# A minibinder for ribosome-binding factor A

The target was ribosome-binding factor A from Syntrophobacterales.

Target sequence: MGGQRTERVADLIQKEVAYIIQRKVRDPRLVGITITAVRMSRDLKRATVFYCDTLGRHERSDIDAAFAKARTFIRRELAERVYLRYLPDLSFVYDDSFDYGEKIDLLLRKIHGNG

Starting binder sequence: SEEEEDALDAYFDERIVHLIRLIQDRIDYYSEAAEAGEDPEVNRELARQYKEKEEEMQERLERLRERVREKKEERRRRQ

The predicted pose of the binder on its target:
């Protein structure tokens, strides 16, 4: 159903959420975080917001807690910036797609170095 | 399989390029904030850290692309 529309909404949400986190959220645990993608549910009622820890300053659990704390504020700010039929619920999920090289290097060390 | 490996390589190439663009936007933001006088020491240091990360990601991308080129060359020689 409208794959191009869901992509356009996802791009809008990504841009606006990244802006809100960068400029409006004052939690230092989120300073090193980069928003990498958004996936919308087919009914546009849910948005999965993918992030990576670019600077590596905080434990994953601390970052998850920071997002949990900021979720309502981020959604409220998003409502002021976008005009959507339904404002989606936001979920924040770690994006592990950038760990590829590190996973391969670690695996090779386990095979050769920890014997 | 070769097909699964090629798809994974293409996926990570796209993902790494995407992250590099996002990092470059963050570098620009923090550099501009520092030039505007917003916590300039802090924002210059953040820009520097993101520049280091960009360099790391550029190196990963080049290694991936080199490996892809080597695999394609080996396959042509075998066929």
């Amino acid at each position: 159903m409208g794959g191009q529309r869901t992509e356009r909404v996802a791009d809008l949400i990504q841009k606006e959420v990244a802006y809100i986190i960068q400029r409006k959220v004052r939690d230092p645990r989120l300073v090193g975080i980069t928003i990498t993608a958004v996936r919308m549910s087919r009914d546009l009622k849910r948005a999965t917001v993918f992030y990576c820890d670019t600077l590596g300053r905080h434990e994953r659990s601390d970052i998850d807690a920071a997002f949990a704390k900021a979720r309502t504020f981020i959604r409220r700010e998003l409502a002021e910036r976008v005009y959507l039929r339904y404002l989606p619920d936001l979920s924040f999920v770690y994006d592990d797609s950038f760990d590829y090289g590190e996973k391969i290097d670690l695996l090779l060390r386990k095979i050769h170095g920890n014997g | 399989s070769e097909e699964e490996e090629d798809a994974l390589d293409a996926y990570f190439d796209e993902r790494i390029v995407h992250l590099i663009r996002l990092i470059q936007d963050r570098i620009d933001y923090y550099s501009e904030a520092a030039e505007a006088g917003e916590d300039p020491e802090v924002n210059r240091e953040l820009a520097r850290q993101y520049k280091e990360k960009e360099e790391e990601m550029q190196e990963r991308l080049e290694r991936l692309r080199e490996r892809v080129r080597e695999k394609k060359e080996e396959r042509r020689r075998r066929q």

Every structure and every judgment of binding here came from computation rather than experiment.

## The contacts at target Val31 and Asp95

Per the model, aspartate in place of binder Tyr50 probably impaired recognition of the target. This second-helix tyrosine had packed against target Thr54 and Leu55 and hydrogen-bonded to the backbone of Val31. A short, charged side chain presumably suited that surface poorly. The variant could not be placed reliably, and the starting design remained the parent.

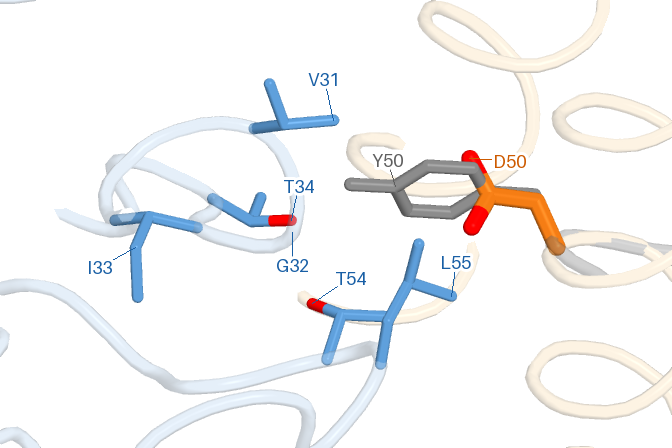
Aspartate (orange) in place of Tyr50 (gray), overlaid on the parent's pose near target Val31, Thr54 and Leu55 (blue). Throughout, dashed lines are the polar contacts of just the one model drawn; the discussion ignores those that don't recur across predictions.

Histidine in place of binder Arg15, together with leucine in place of Lys53, was predicted to weaken binding severely. Arg15, on the first helix, had formed a salt bridge with target Asp95 and rested against Phe98, while Lys53 had lain against Thr54. No dependable complex emerged, and either substitution could have been responsible.

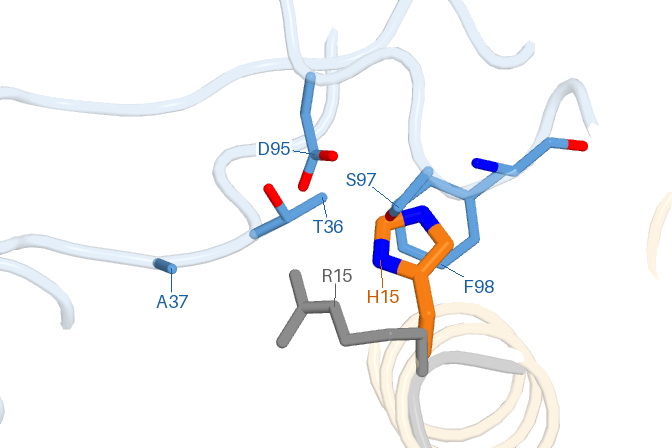
Histidine in place of Arg15, overlaid on the parent's pose near target Asp95 and Phe98.

When valine was put in place of binder Tyr50, predicted binding fell sharply, and the pose became uncertain. Valine was nonpolar but short, probably unable to reach target Thr54 and Leu55 as the ring had, and its side chain could not hydrogen-bond to Val31.

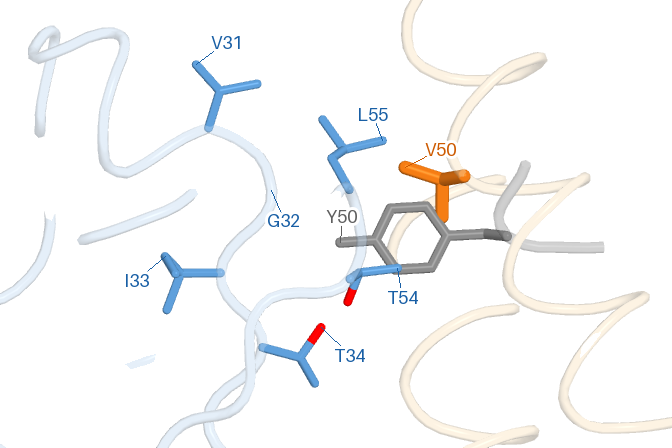
Valine in place of Tyr50, with target Val31, Thr54 and Leu55.

According to the model, leucines in place of both binder Arg26 and Tyr50 greatly impaired recognition. Arg26 had hydrogen-bonded to the target backbone at Val31 and Ile33, so this variant removed both side chains that bonded to Val31. Their joint loss may have unsettled the complex, but no trustworthy pose was available to show it.

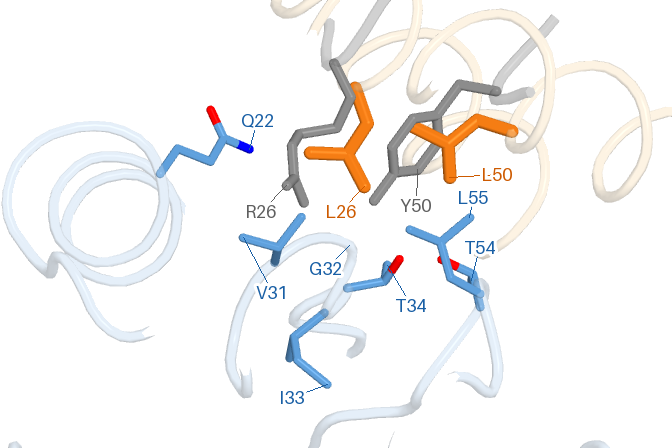
Leucines in place of Arg26 and Tyr50, with target Val31, Ile33, Thr54 and Leu55.

Valine in place of binder Arg15 was expected to impair binding severely, and it left no well-defined pose. Valine had neither the charge to pair with target Asp95 nor the long stem that had lain against Phe98. Both properties may have mattered, and the starting design was still the parent.

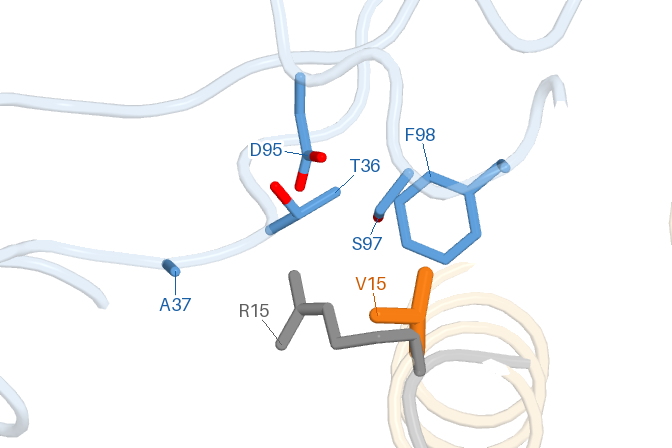
Valine in place of Arg15, overlaid on the parent's pose near target Asp95 and Phe98.

## Target Tyr100, Gln22 and the strand at Thr34

With methionine in place of binder Leu8, histidine in place of Arg26 and phenylalanine in place of Leu64, predicted binding went up. Leu8 had only grazed target Tyr100 and Leu64 had lacked a stable partner, whereas Met8 and Phe64 both packed against that ring. His26 exchanged the arginine's backbone bonds for hydrogen bonds to target Gln22 and Thr34.

Elsewhere, binder Asp9 gained a hydrogen bond to target Tyr100, binder Phe12 and Ile16 met target Phe98, and binder Tyr50 lost its bond to Val31. Fuller burial of the target's aromatic rings was a plausible benefit, though no substitution could be credited alone. This variant became the parent.

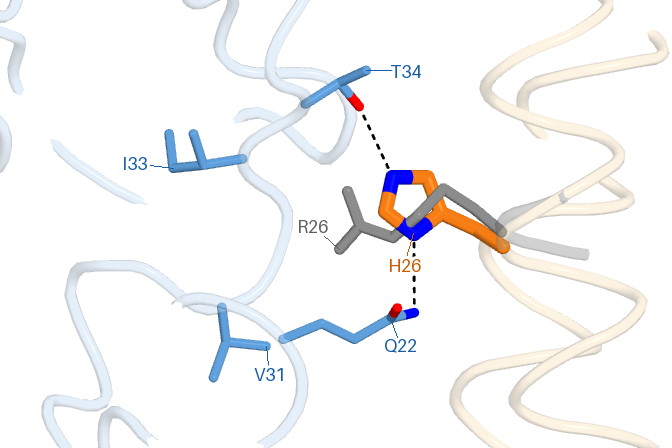
Histidine in place of Arg26, with target Gln22, Val31, Ile33 and Thr34.

The next variant had asparagines in place of binder Arg15 and Arg78, isoleucine in place of Leu19 and methionine in place of Leu22, and per the model it recognized the target far less well. Arg15 had bonded to target Asp95 and Ser97. Leu19 had packed against Thr34, Cys52 and Phe98, and Leu22 against Thr34 and Thr36, while Arg78 had no regular partner. Without a credible pose, the loss of arginine's charge could not be separated from the reshaping of the leucines.

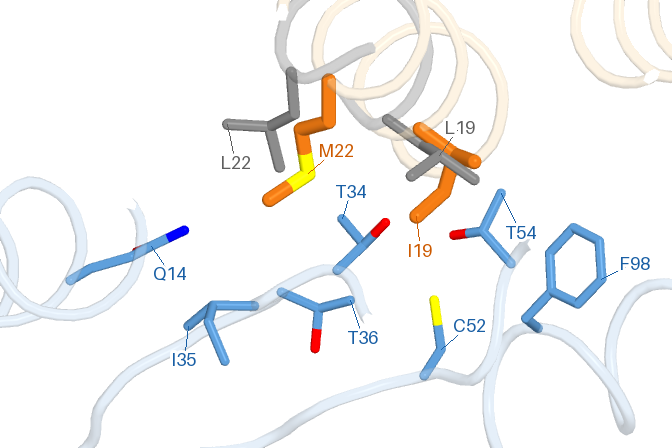
Isoleucine in place of Leu19 and methionine in place of Leu22, with target Thr34, Thr36, Cys52 and Phe98.

Phenylalanine in place of binder Tyr29 made little difference to predicted binding. Either ring lay against target Gln22 and Arg23, suggesting that the hydroxyl was dispensable. The parent kept its tyrosine.

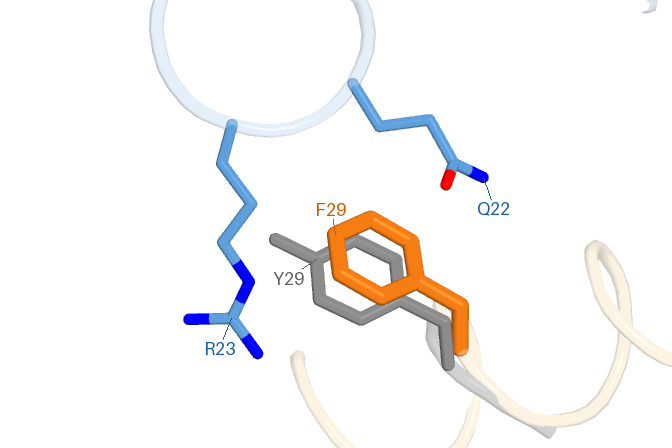
Phenylalanine in place of Tyr29, with target Gln22 and Arg23.

When asparagine was put in place of binder Leu22, predicted binding dropped steeply, and no reliable pose remained. Leucine had covered target Thr34 and Thr36. Although threonine is polar, its methyl group offers a nonpolar surface, which an amide of roughly leucine's size probably matched poorly.

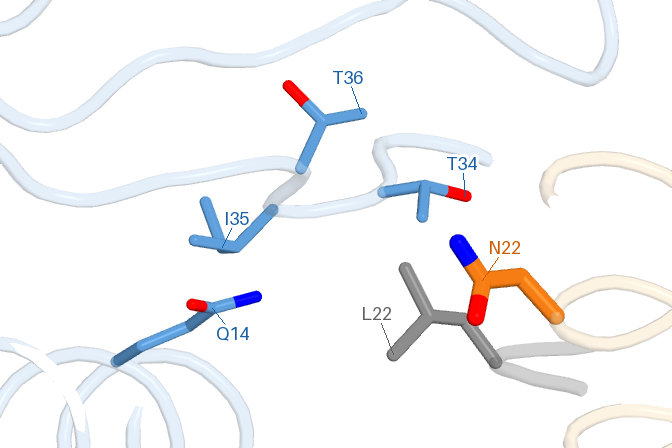
Asparagine in place of Leu22, with target Thr34 and Thr36.

In the model, asparagine in place of binder Leu22 combined with leucine in place of Phe64 greatly impaired recognition. The ring that had packed against target Tyr100 was gone, and the binder's position was uncertain. Since Asn22 alone had caused a large decline, this variant revealed little about Phe64.

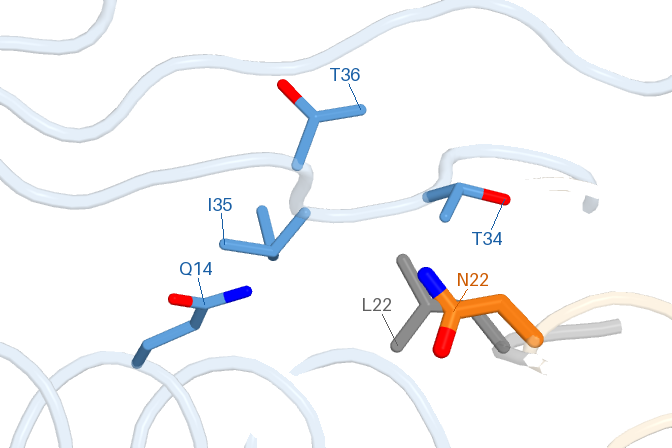
Asparagine in place of Leu22, beside target Thr34, Ile35 and Thr36.

## The target helix from Phe98 to Arg109

Glutamate in place of binder His26, phenylalanine in place of Tyr29, arginine in place of Glu55 and tyrosine in place of Arg67 were together predicted to improve binding. Glu26 kept the hydrogen bond to target Gln22 but not the one to Thr34. Phe29 preserved the earlier ring contacts, and position 55 had no lasting target contact in either form.

Arg67 had formed a salt bridge with target Asp105, whereas Tyr67 packed against Ile104 and Leu108. Binder Arg63 took over the salt bridge, binder Arg60 also met Asp105, and binder Tyr11 settled against target Ser97. Covering a hydrophobic patch while keeping the acid paired may have explained the gain. All four substitutions passed into the new parent.

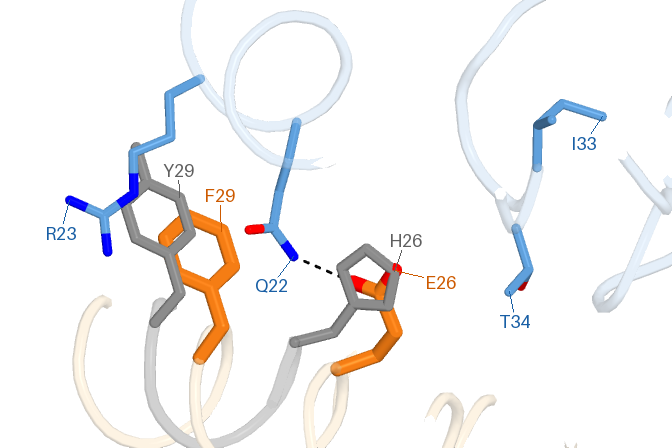
Glutamate in place of His26 and phenylalanine in place of Tyr29, with target Gln22, Arg23 and Thr34.

With tyrosine in place of binder Phe12, predicted binding rose, and the variant became the parent. Both rings packed against target Phe98, Tyr100 and Gly101. This single substitution tied the gain to the added hydroxyl, but the unchanged contacts did not explain it.

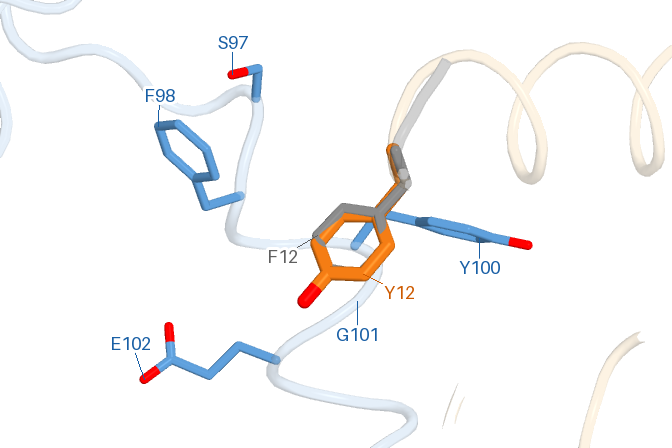
Tyrosine in place of Phe12, with target Phe98, Tyr100 and Gly101.

## The target loops at Leu55 and Asp95

Per the model, leucine in place of binder Tyr50, with lysine in place of Leu61, probably enhanced recognition. Leu50 kept the contact with target Leu55 but gave up Thr54, and position 61 made no consistent target contact before or after. Binder Glu26 moved its hydrogen bond from target Gln22 to Thr34, against which it also packed, and binder Leu46 met target Val31.

Leu50 had earlier appeared in a much poorer variant, alongside Leu26. Here position 26 remained polar, and the parent's Tyr50 had already lost its backbone bond, so the ring may have been easier to spare. Both substitutions were carried forward, their separate effects unknown.

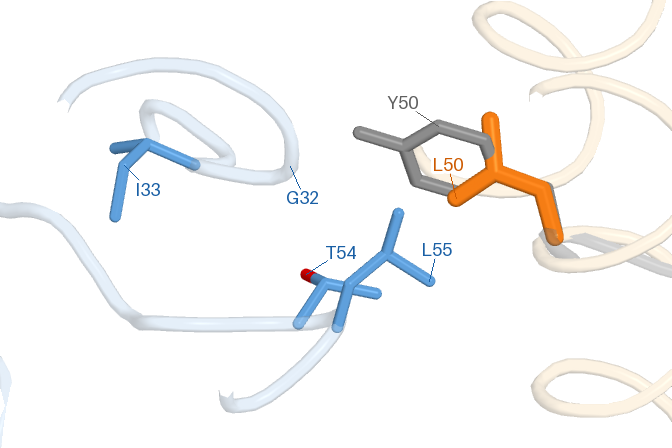
Leucine in place of Tyr50, with target Thr54 and Leu55.

Methionine in place of binder Arg15 was predicted to impair binding. It preserved the packing against target Ser97 and Phe98 but lost the salt bridge to Asp95 and the hydrogen bonds to Ser97 and the Thr36 backbone. A new bond from binder Tyr11 to Ser97 apparently did not compensate. Length alone thus seemed insufficient without the charged tip, and the parent kept arginine.

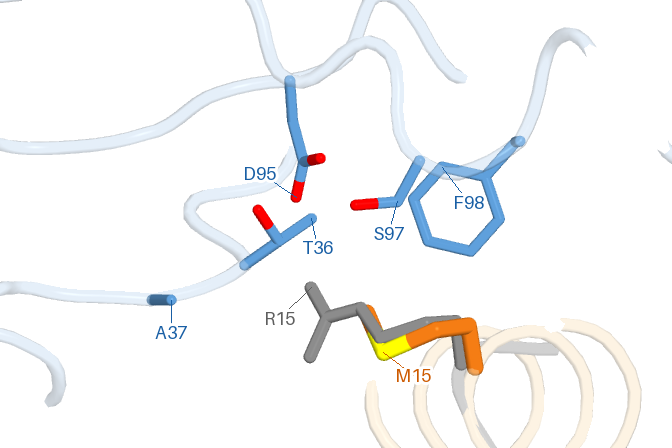
Methionine in place of Arg15, with target Thr36, Asp95, Ser97 and Phe98.

## Target Asp105 and its helix

When glutamine was put in place of binder Ile23 and tyrosine in place of Arg63, predicted binding went down sharply. Gln23 still lay against target Thr54. Arg63 had paired with target Asp105 and packed against the like-charged Arg109, whereas Tyr63 only brushed Asp105 and Leu108.

Binder Arg60 also lost its packing on Asp105, and Arg15 its bond to the Thr36 backbone. New contacts from binder Leu50 to target Thr54 and from Lys53 to Leu55 did not appear to offset this. The broken salt bridge was a likely contributor, though Gln23 may have shared responsibility.

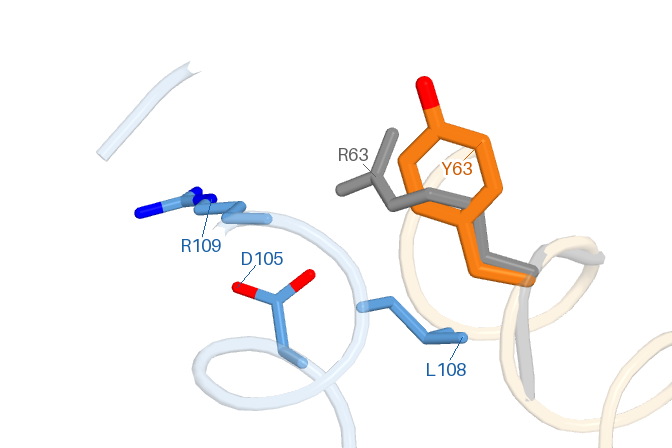
Tyrosine in place of Arg63, with target Asp105, Leu108 and Arg109.

According to the model, isoleucine in place of binder Arg63 probably impaired recognition. It packed against target Leu108 and removed the positive charge beside Arg109, but gave up the salt bridge to Asp105. That pairing seemed to be worth more, and the parent was unchanged.

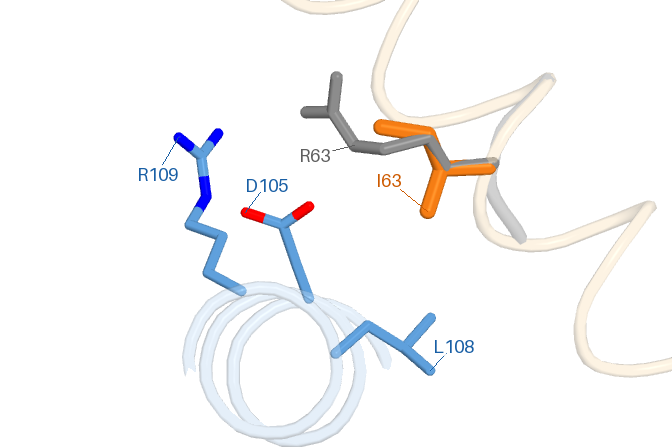
Isoleucine in place of Arg63, with target Asp105, Leu108 and Arg109.

Leucine in place of binder Tyr12, asparagine in place of Leu22, histidine in place of Glu26 and arginine in place of Tyr67 were together expected to weaken binding severely. The original residues had contacted, respectively, the target's aromatic patch at Phe98 and Tyr100, the threonine pair, Thr34, and Ile104 with Leu108. No convincing pose was found. Asn22, damaging by itself earlier, may have sufficed to explain the result.

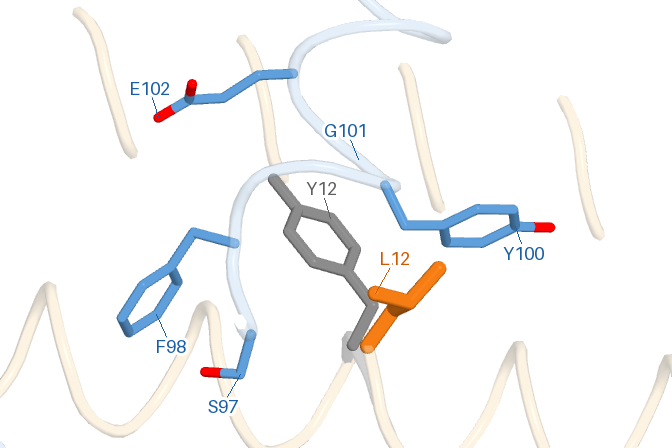
Leucine in place of Tyr12, overlaid on the parent's pose near target Phe98, Tyr100 and Gly101.

## What the target wanted from a binder

The best design was the parent that had acquired Leu50 and Lys61. It was predicted to bind far better than the starting design, through a confidently modelled interface.

Final binder sequence: SEEEEDAMDAYYDERIVHLIRLIQDEIDFYSEAAEAGEDPEVNRELARQLKEKEREMQERKERFREYVREKKEERRRRQ

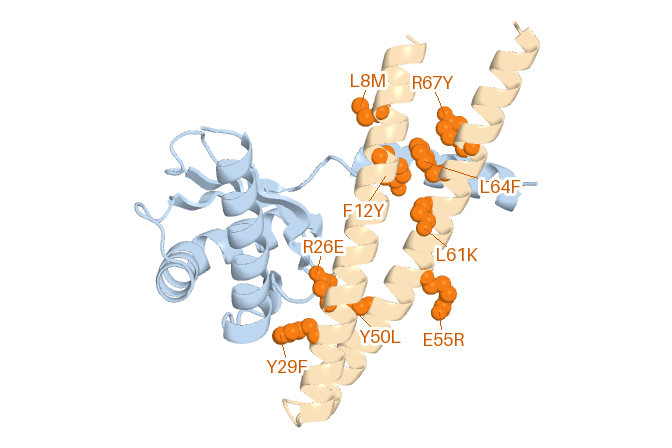
The final complex, with the target pale blue, the binder pale orange and side chains that differ from the start as orange spheres.

On the binder's first helix, the predictions favored arginine at 15 for target Asp95, leucine at 22 over Thr34 and Thr36, and tyrosine at 12 against Phe98 and Tyr100. Either tyrosine or phenylalanine served at 29. On the second helix, they favored arginine at 63 for target Asp105, which binder Arg60 also engaged.

Other preferences rested on combined substitutions and were less certain: Met8 and Phe64 around target Tyr100, Tyr67 on Ile104 and Leu108, leucine retained at 19, a hydrogen-bonding side chain at 26, and leucine or tyrosine at 50, depending on the surrounding design.

The predictions argued against removing the arginine at 15 or 63, placing asparagine at 22, or shrinking position 50 to aspartate or valine. Overall, they favored covering the target's nonpolar patches while keeping Asp95 and Asp105 paired with arginines.